Biochemist: The target is an RNA polymerase sigma-70 region 4 domain-containing protein from Hoylesella.

Its sequence: MDALTAEMHAVLMHLGQNPGCISHRMEHYIEHIFHLLPADHETIALQYFGIFGKTAVPLDRLAETNGYSLETMAMQIETDLRRLAVTPEWQMVRQLIQF

The starting minibinder: MTEKEREALIAKQLAIADEMRAEMAKVSPRALDLALYFKEAIQNFAKVAPNPTEKDFDFMIGIFLDELND

Predicted complex (target, then binder):
Amino acid sequence: MDALTAEMHAVLMHLGQNPGCISHRMEHYIEHIFHLLPADHETIALQYFGIFGKTAVPLDRLAETNGYSLETMAMQIETDLRRLAVTPEWQMVRQLIQF
Amino acid sequence: MTEKEREALIAKQLAIADEMRAEMAKVSPRALDLALYFKEAIQNFAKVAPNPTEKDFDFMIGIFLDELND
Repeated sequence: MDALTAEMHAVLMHLGQNPGCISHRMEHYIEHIFHLLPADHETIALQYFGIFGKTAVPLDRLAETNGYSLETMAMQIETDLRRLAVTPEWQMVRQLIQF
Repeated sequence: MTEKEREALIAKQLAIADEMRAEMAKVSPRALDLALYFKEAIQNFAKVAPNPTEKDFDFMIGIFLDELND
């Protein structure tokens, strides 16, 4: 996992573990960024991180529920995060976000 | 797009960011910080975007202006 994708992963994990740690405005921007994914990909990612009203689901459980191997589920999440991490929206949000 | 076109677009956006930084320095420390974050976001986006568009930078400017007006 490249450094930019790994940073985004860590930020989103922190957000899921610490609900309300960022402003409503920052939450709105991040939620909007996830709308750039296909709807089923978005739902899976939100469940993985446990954000925006979803309870965090362990990766192996998430893979099983969606009919994927663990490796395929991990690859989809990483690929989706890489896609989001390079967007102008995320590049701006990552500069502004304060925990 | 050509590398020359790409470099020209990025240079234009960095010039806008530098003008914004100069103006925001007169407004408040928070406004200056936002302008510096905006410039850094442009620089970082340029590293990962082979074919940036003016619309991409307009999204970034829009977020900056939203935060400035908060």

Structural biologist: Every structure and binding outcome we discuss is a computed prediction, not an experimental measurement.

Biochemist: What does E67→D do in the binder's third helix?

Structural biologist: Predicted binding is weaker. Aspartate keeps the negative charge on a shorter side chain, but neither binder is placed reliably on the target, so contacts cannot explain the loss. The starting design remains the parent sequence, on which new substitutions are made.

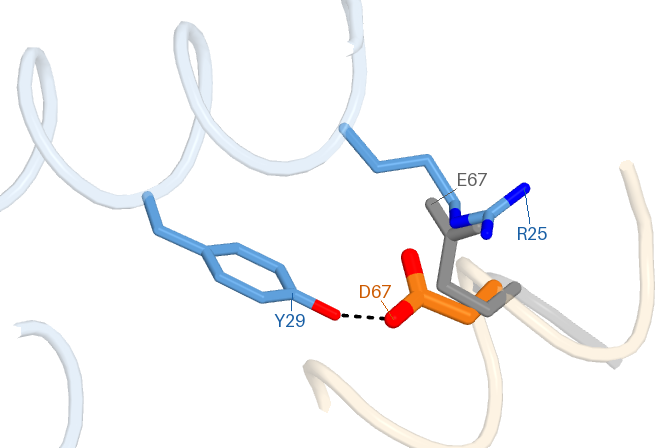
E67→D near target R25 and Y29, with the old binder overlaid on the new pose, the old side chain gray, the new orange and target residues blue. The close-ups each come from a single predicted structure, whose polar contacts are dashed; the text counts only contacts that most of the models share.

Biochemist: And a large aromatic residue there, E67→W?

Structural biologist: The prediction hardly changes, and E67 stays. Tryptophan trades the charge for a broad ring system, yet where the binder sits remains uncertain.

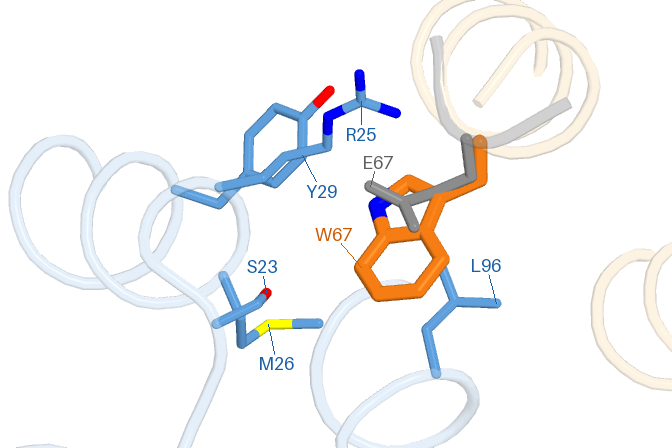
E67→W with target R25, M26, Y29 and L96.

Biochemist: What about E67→P?

Structural biologist: The calculation disfavors it, so it is dropped. Proline lacks the backbone amide hydrogen used in helical hydrogen bonds and may disturb the end of the third helix, though there is no dependable complex to confirm that.

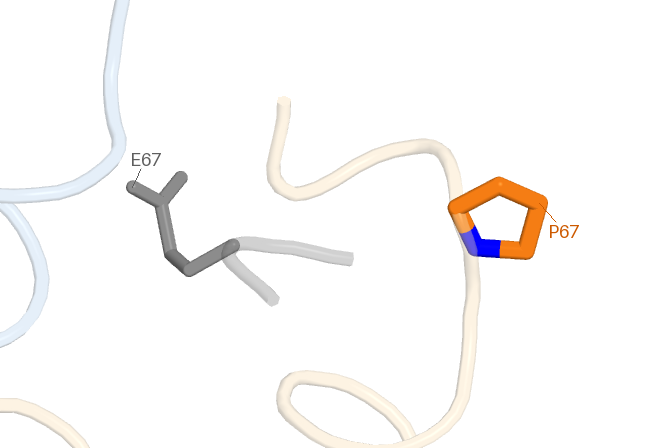
E67→P, with the old binder overlaid on the new pose.

Biochemist: How does Y37→W fare in the binder's second helix?

Structural biologist: It comes out behind in the prediction, and tyrosine stays. A bulkier aromatic side chain may suit this position poorly, but neither version docks clearly enough to say what the ring touches.

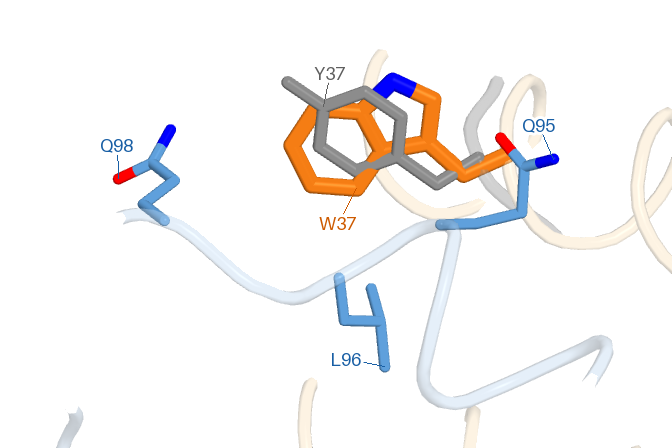
Y37→W beside target Q95, L96 and Q98.

Biochemist: And L34→F, a turn earlier in that helix?

Structural biologist: The modelled interaction gets weaker, so leucine is retained. Phenylalanine is also hydrophobic, but larger and flatter. With both placements uncertain, I cannot tie the loss to a contact.

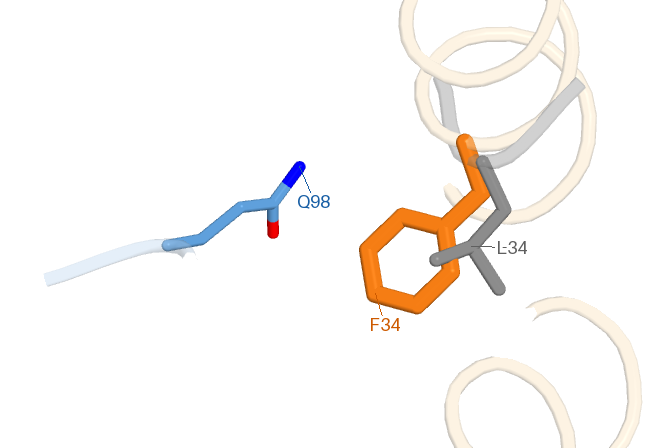
L34→F near target Q98, with the old binder overlaid on the new pose.

Biochemist: What happens with F38→I, also in the second helix?

Structural biologist: Predicted binding weakens, and the substitution is left out. Isoleucine removes the ring and branches close to the backbone, which could alter packing. Neither model gives trustworthy contacts.

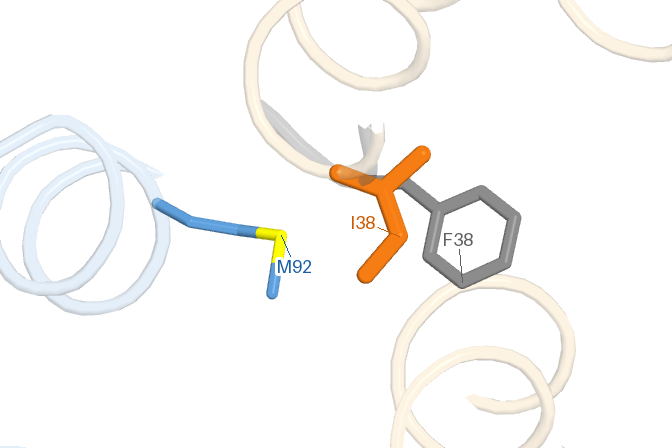
F38→I near target M92, with the old binder superimposed on the new pose.

Biochemist: How about D56→Y in the binder's third helix?

Structural biologist: This variant falls behind the parent sequence in the prediction and is set aside. Exchanging a small acid for a large aromatic residue leaves the binding arrangement unresolved, and the cause of the loss is unclear.

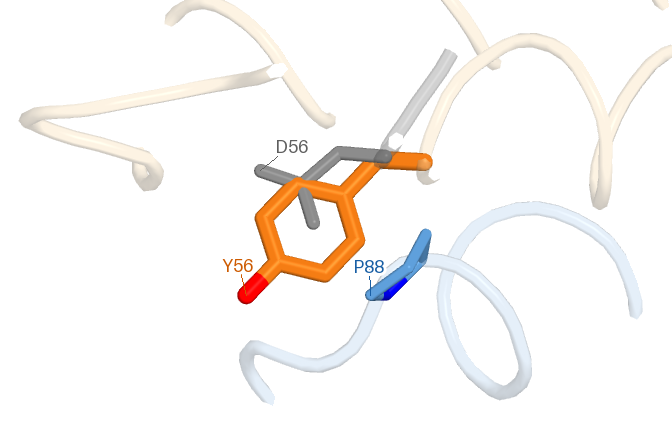
D56→Y beside target P88.

Biochemist: And F64→Q, further along that helix?

Structural biologist: It is disfavored by the calculation, so F64 stays. Polar glutamine may remove useful hydrophobic packing, but without a settled complex I cannot tell whether that would be within the binder or against the target.

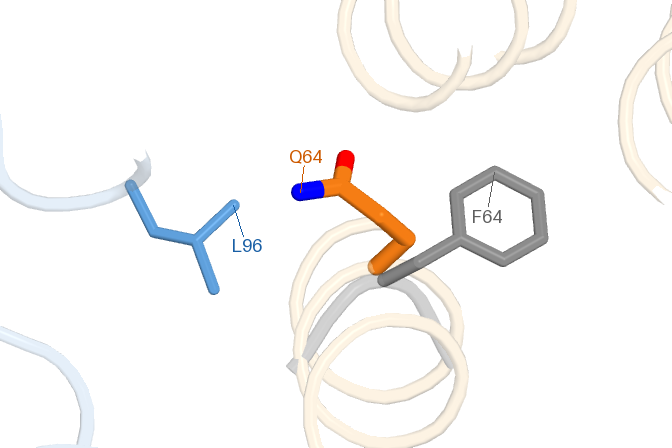
F64→Q near target L96, with the old binder overlaid on the new pose.

Biochemist: What does A41→V do in the binder's second helix?

Structural biologist: Binding is predicted to be weaker, and alanine is kept. Valine needs more room and is less suited to helices. Either could matter, although the docking is too uncertain to decide.

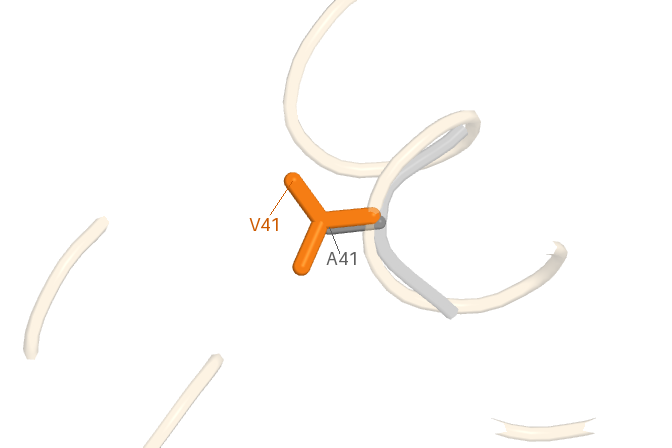
A41→V, with the old binder superimposed on the new pose.

Biochemist: And Y37→K in the same helix?

Structural biologist: Predicted binding is far stronger, and this variant becomes the parent sequence. With tyrosine the binder has no reliable placement. With lysine it adopts a well-defined one, in which K37 rests against target Q95 and L96.

Lysine has a flexible hydrocarbon stem that can lie along such side chains while its charged tip stays in water. Since tyrosine and tryptophan both leave the docking uncertain, I infer that this site on the target helix accommodates a slender chain better than a bulky ring. The charge may contribute too, but no salt bridge appears at K37.

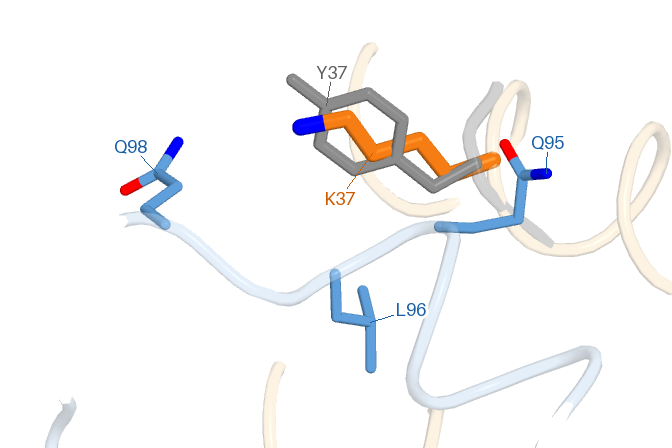
Y37→K beside target Q95, L96 and Q98.

Biochemist: What about M60→Y in the binder's third helix?

Structural biologist: The modelled interaction gets much weaker, so methionine stays. Binder M60 nestles against target P88 and M92, whereas with tyrosine the binder loses its defined placement altogether. Flexible, nonpolar methionine probably fits this hydrophobic patch in a way that a rigid ring bearing a hydroxyl cannot.

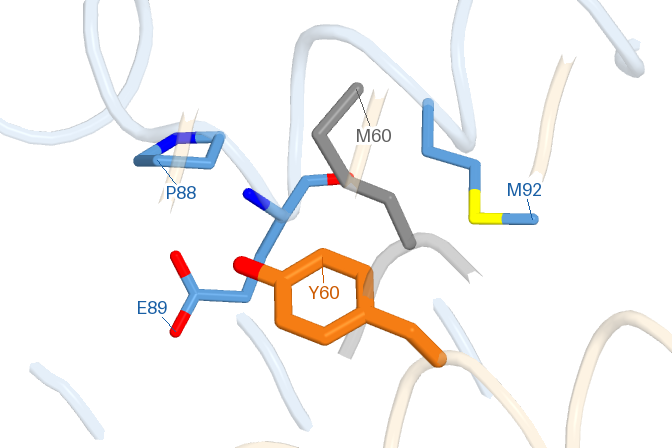
M60→Y with target P88, E89 and M92.

Biochemist: How does A41→S fare in the second helix?

Structural biologist: It comes out behind in the prediction and is not kept. Binder A41 sits against target M92. Serine preserves that contact and adds a hydrogen bond to the backbone of target Q91, but the bond may not repay the cost of taking a hydroxyl out of water. Together with the valine result, this suggests a preference for a small, nonpolar, helix-friendly residue.

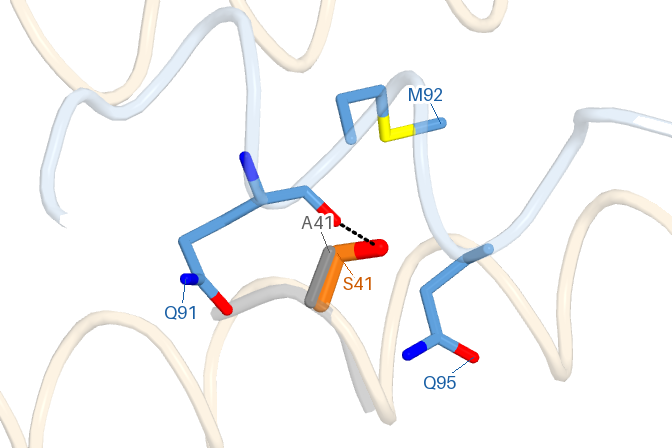
A41→S with target Q91, M92 and Q95.

Biochemist: And D70→N, in the loop at the binder's C-terminus?

Structural biologist: The calculation favors it, and it joins K37 in the parent sequence. Binder D70 lies against target R25 and forms a salt bridge with it, while the similarly sized, neutral asparagine only grazes that arginine. The hydrogen bond from binder E67 to target Y29 also disappears. These contacts do not explain the gain.

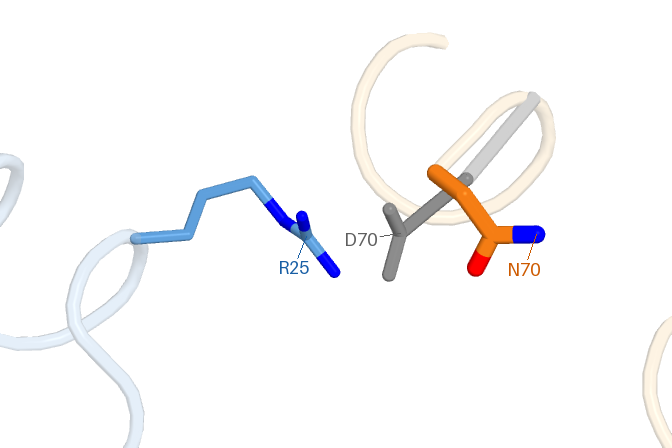
D70→N beside target R25.

Biochemist: What does I63→M do in the third helix?

Structural biologist: The modelled interaction gets stronger, so M63 is carried forward. Binder I63 contacts target Y29, E89 and M92. Methionine keeps Y29 and M92 but leaves E89, and elsewhere binder A41 now meets target Q95. An unbranched, flexible side chain may adapt better to the tyrosine and methionine, allowing a small adjustment across the interface.

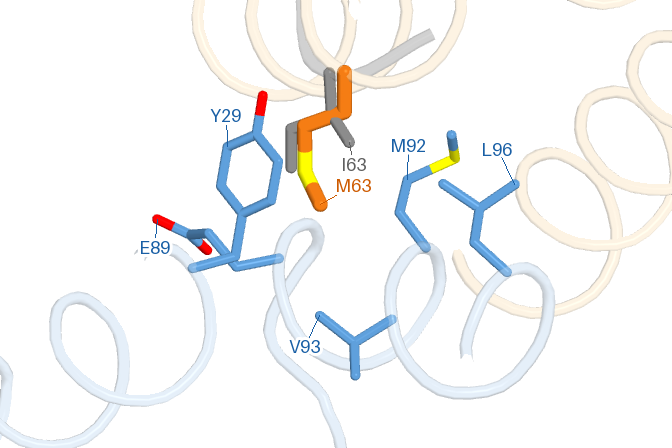
I63→M with target Y29, E89, M92, V93 and L96.

Biochemist: How about a charge reversal in the second helix, E40→K?

Structural biologist: Predicted binding is about the same, and E40 stays. Both side chains lie against target Q95. That partner is uncharged, which may be why the sign of the binder's charge matters little here.

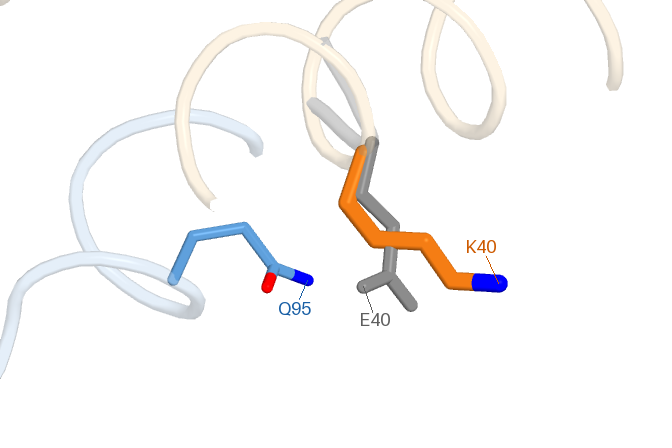
E40→K beside target Q95.

Biochemist: And N44→G, one turn along?

Structural biologist: It comes out roughly level in the prediction and is not adopted. Binder N44 only brushes target Q91, R94 and Q95, and glycine retains just a faint contact with Q91. The asparagine side chain seems to contribute little.

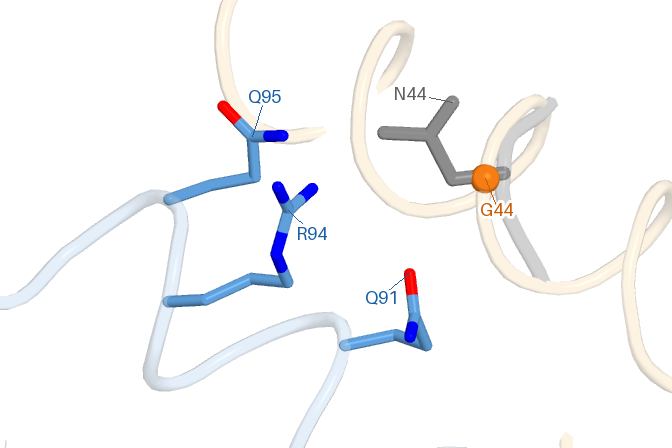
N44→G with target Q91, R94 and Q95.

Biochemist: What happens with F38→L in that helix?

Structural biologist: The calculation shows no clear preference, so F38 remains. Leucine meets target M92 as phenylalanine does, although binder A41 loses its contact with target Q95. A ring therefore seems unnecessary. Isoleucine's poorer result might reflect its branching near the backbone, but it comes from a different parent sequence, so the comparison is loose.

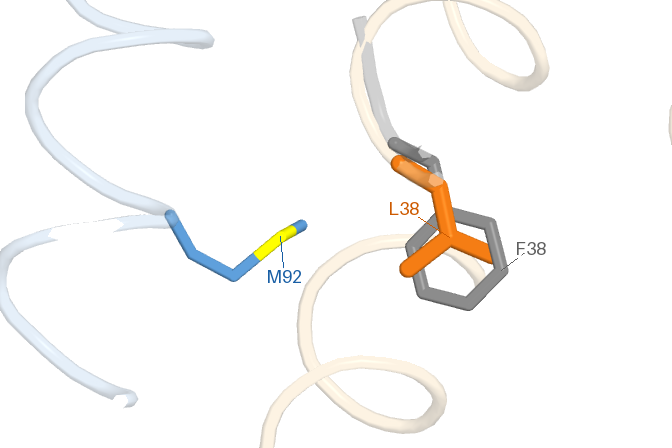
F38→L beside target M92.

Biochemist: How does N44→D fare?

Structural biologist: The modelled interaction is essentially as strong as before, and N44 stays. In place of asparagine's glancing contacts, aspartate makes a salt bridge with target R94 and a hydrogen bond to target Q95. These may merely replace similarly good interactions with water.

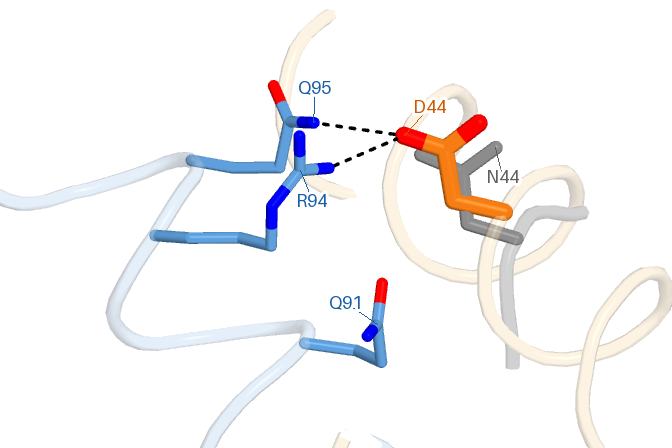
N44→D with target Q91, R94 and Q95.

Biochemist: And E40→M?

Structural biologist: Predicted binding barely moves, leaving the parent sequence unchanged. Methionine rests against target Q95, as glutamate does. With acidic, basic and nonpolar residues performing alike, this position appears to tolerate long side chains of varied chemistry.

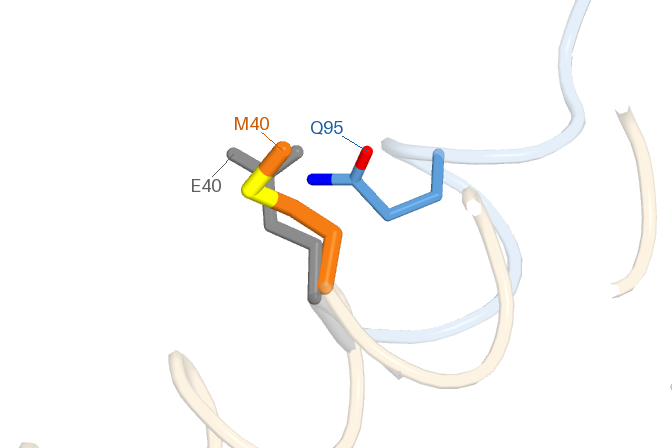
E40→M beside target Q95.

Biochemist: Which sequence comes out best overall?

Structural biologist: The one carrying Y37→K, I63→M and D70→N. Its predicted binding is far stronger than the starting design's, and its interface is modelled with confidence.

Its sequence: MTEKEREALIAKQLAIADEMRAEMAKVSPRALDLALKFKEAIQNFAKVAPNPTEKDFDFMIGMFLDELNN

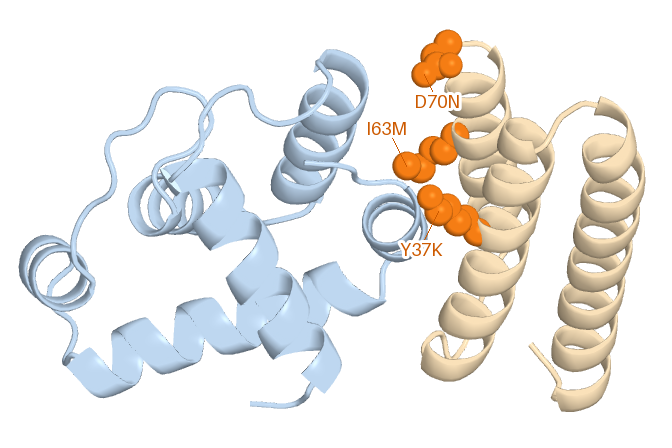
The whole final complex, with the target pale blue, the binder pale orange and the side chains that differ from the start as orange spheres.

Biochemist: What does this target want from a binder?

Structural biologist: The predictions favor hydrophobic packing around target M92 and P88, supplied by the binder's second and third helices. Binder F38, A41, M60 and M63 all meet target M92. The preferred residues are small alanine at 41, flexible methionine at 60 and 63, and phenylalanine or leucine at 38. Next to them, lysine at binder position 37, lying against target Q95, gives the largest predicted gain.

Binder F45 extends the interface over target T87, P88 and Q91, while binder V48, D56 and F59 contact target V86, P88 and E89, respectively. Near the binder's C-terminus, D66 hydrogen-bonds to target Y29, E67 forms a salt bridge with target R25 and touches target L96, and N70, favored over aspartate, rests against target R25 in the final model. No variant probes binder positions 45, 48, 59 or 66, so their preferences are unknown.

The calculations argue against tyrosine or tryptophan at binder position 37, tyrosine at 60, and valine or serine at 41. They also disfavor L34→F, F38→I, D56→Y, F64→Q, E67→D and E67→P, though in a binder whose placement is uncertain. Positions 40 and 44 tolerate the substitutions tried, and added polar bonds at 41 and 44 bring no predicted gain. On this surface, the predictions appear to favor side chains that fit well over those that add hydrogen bonds or salt bridges.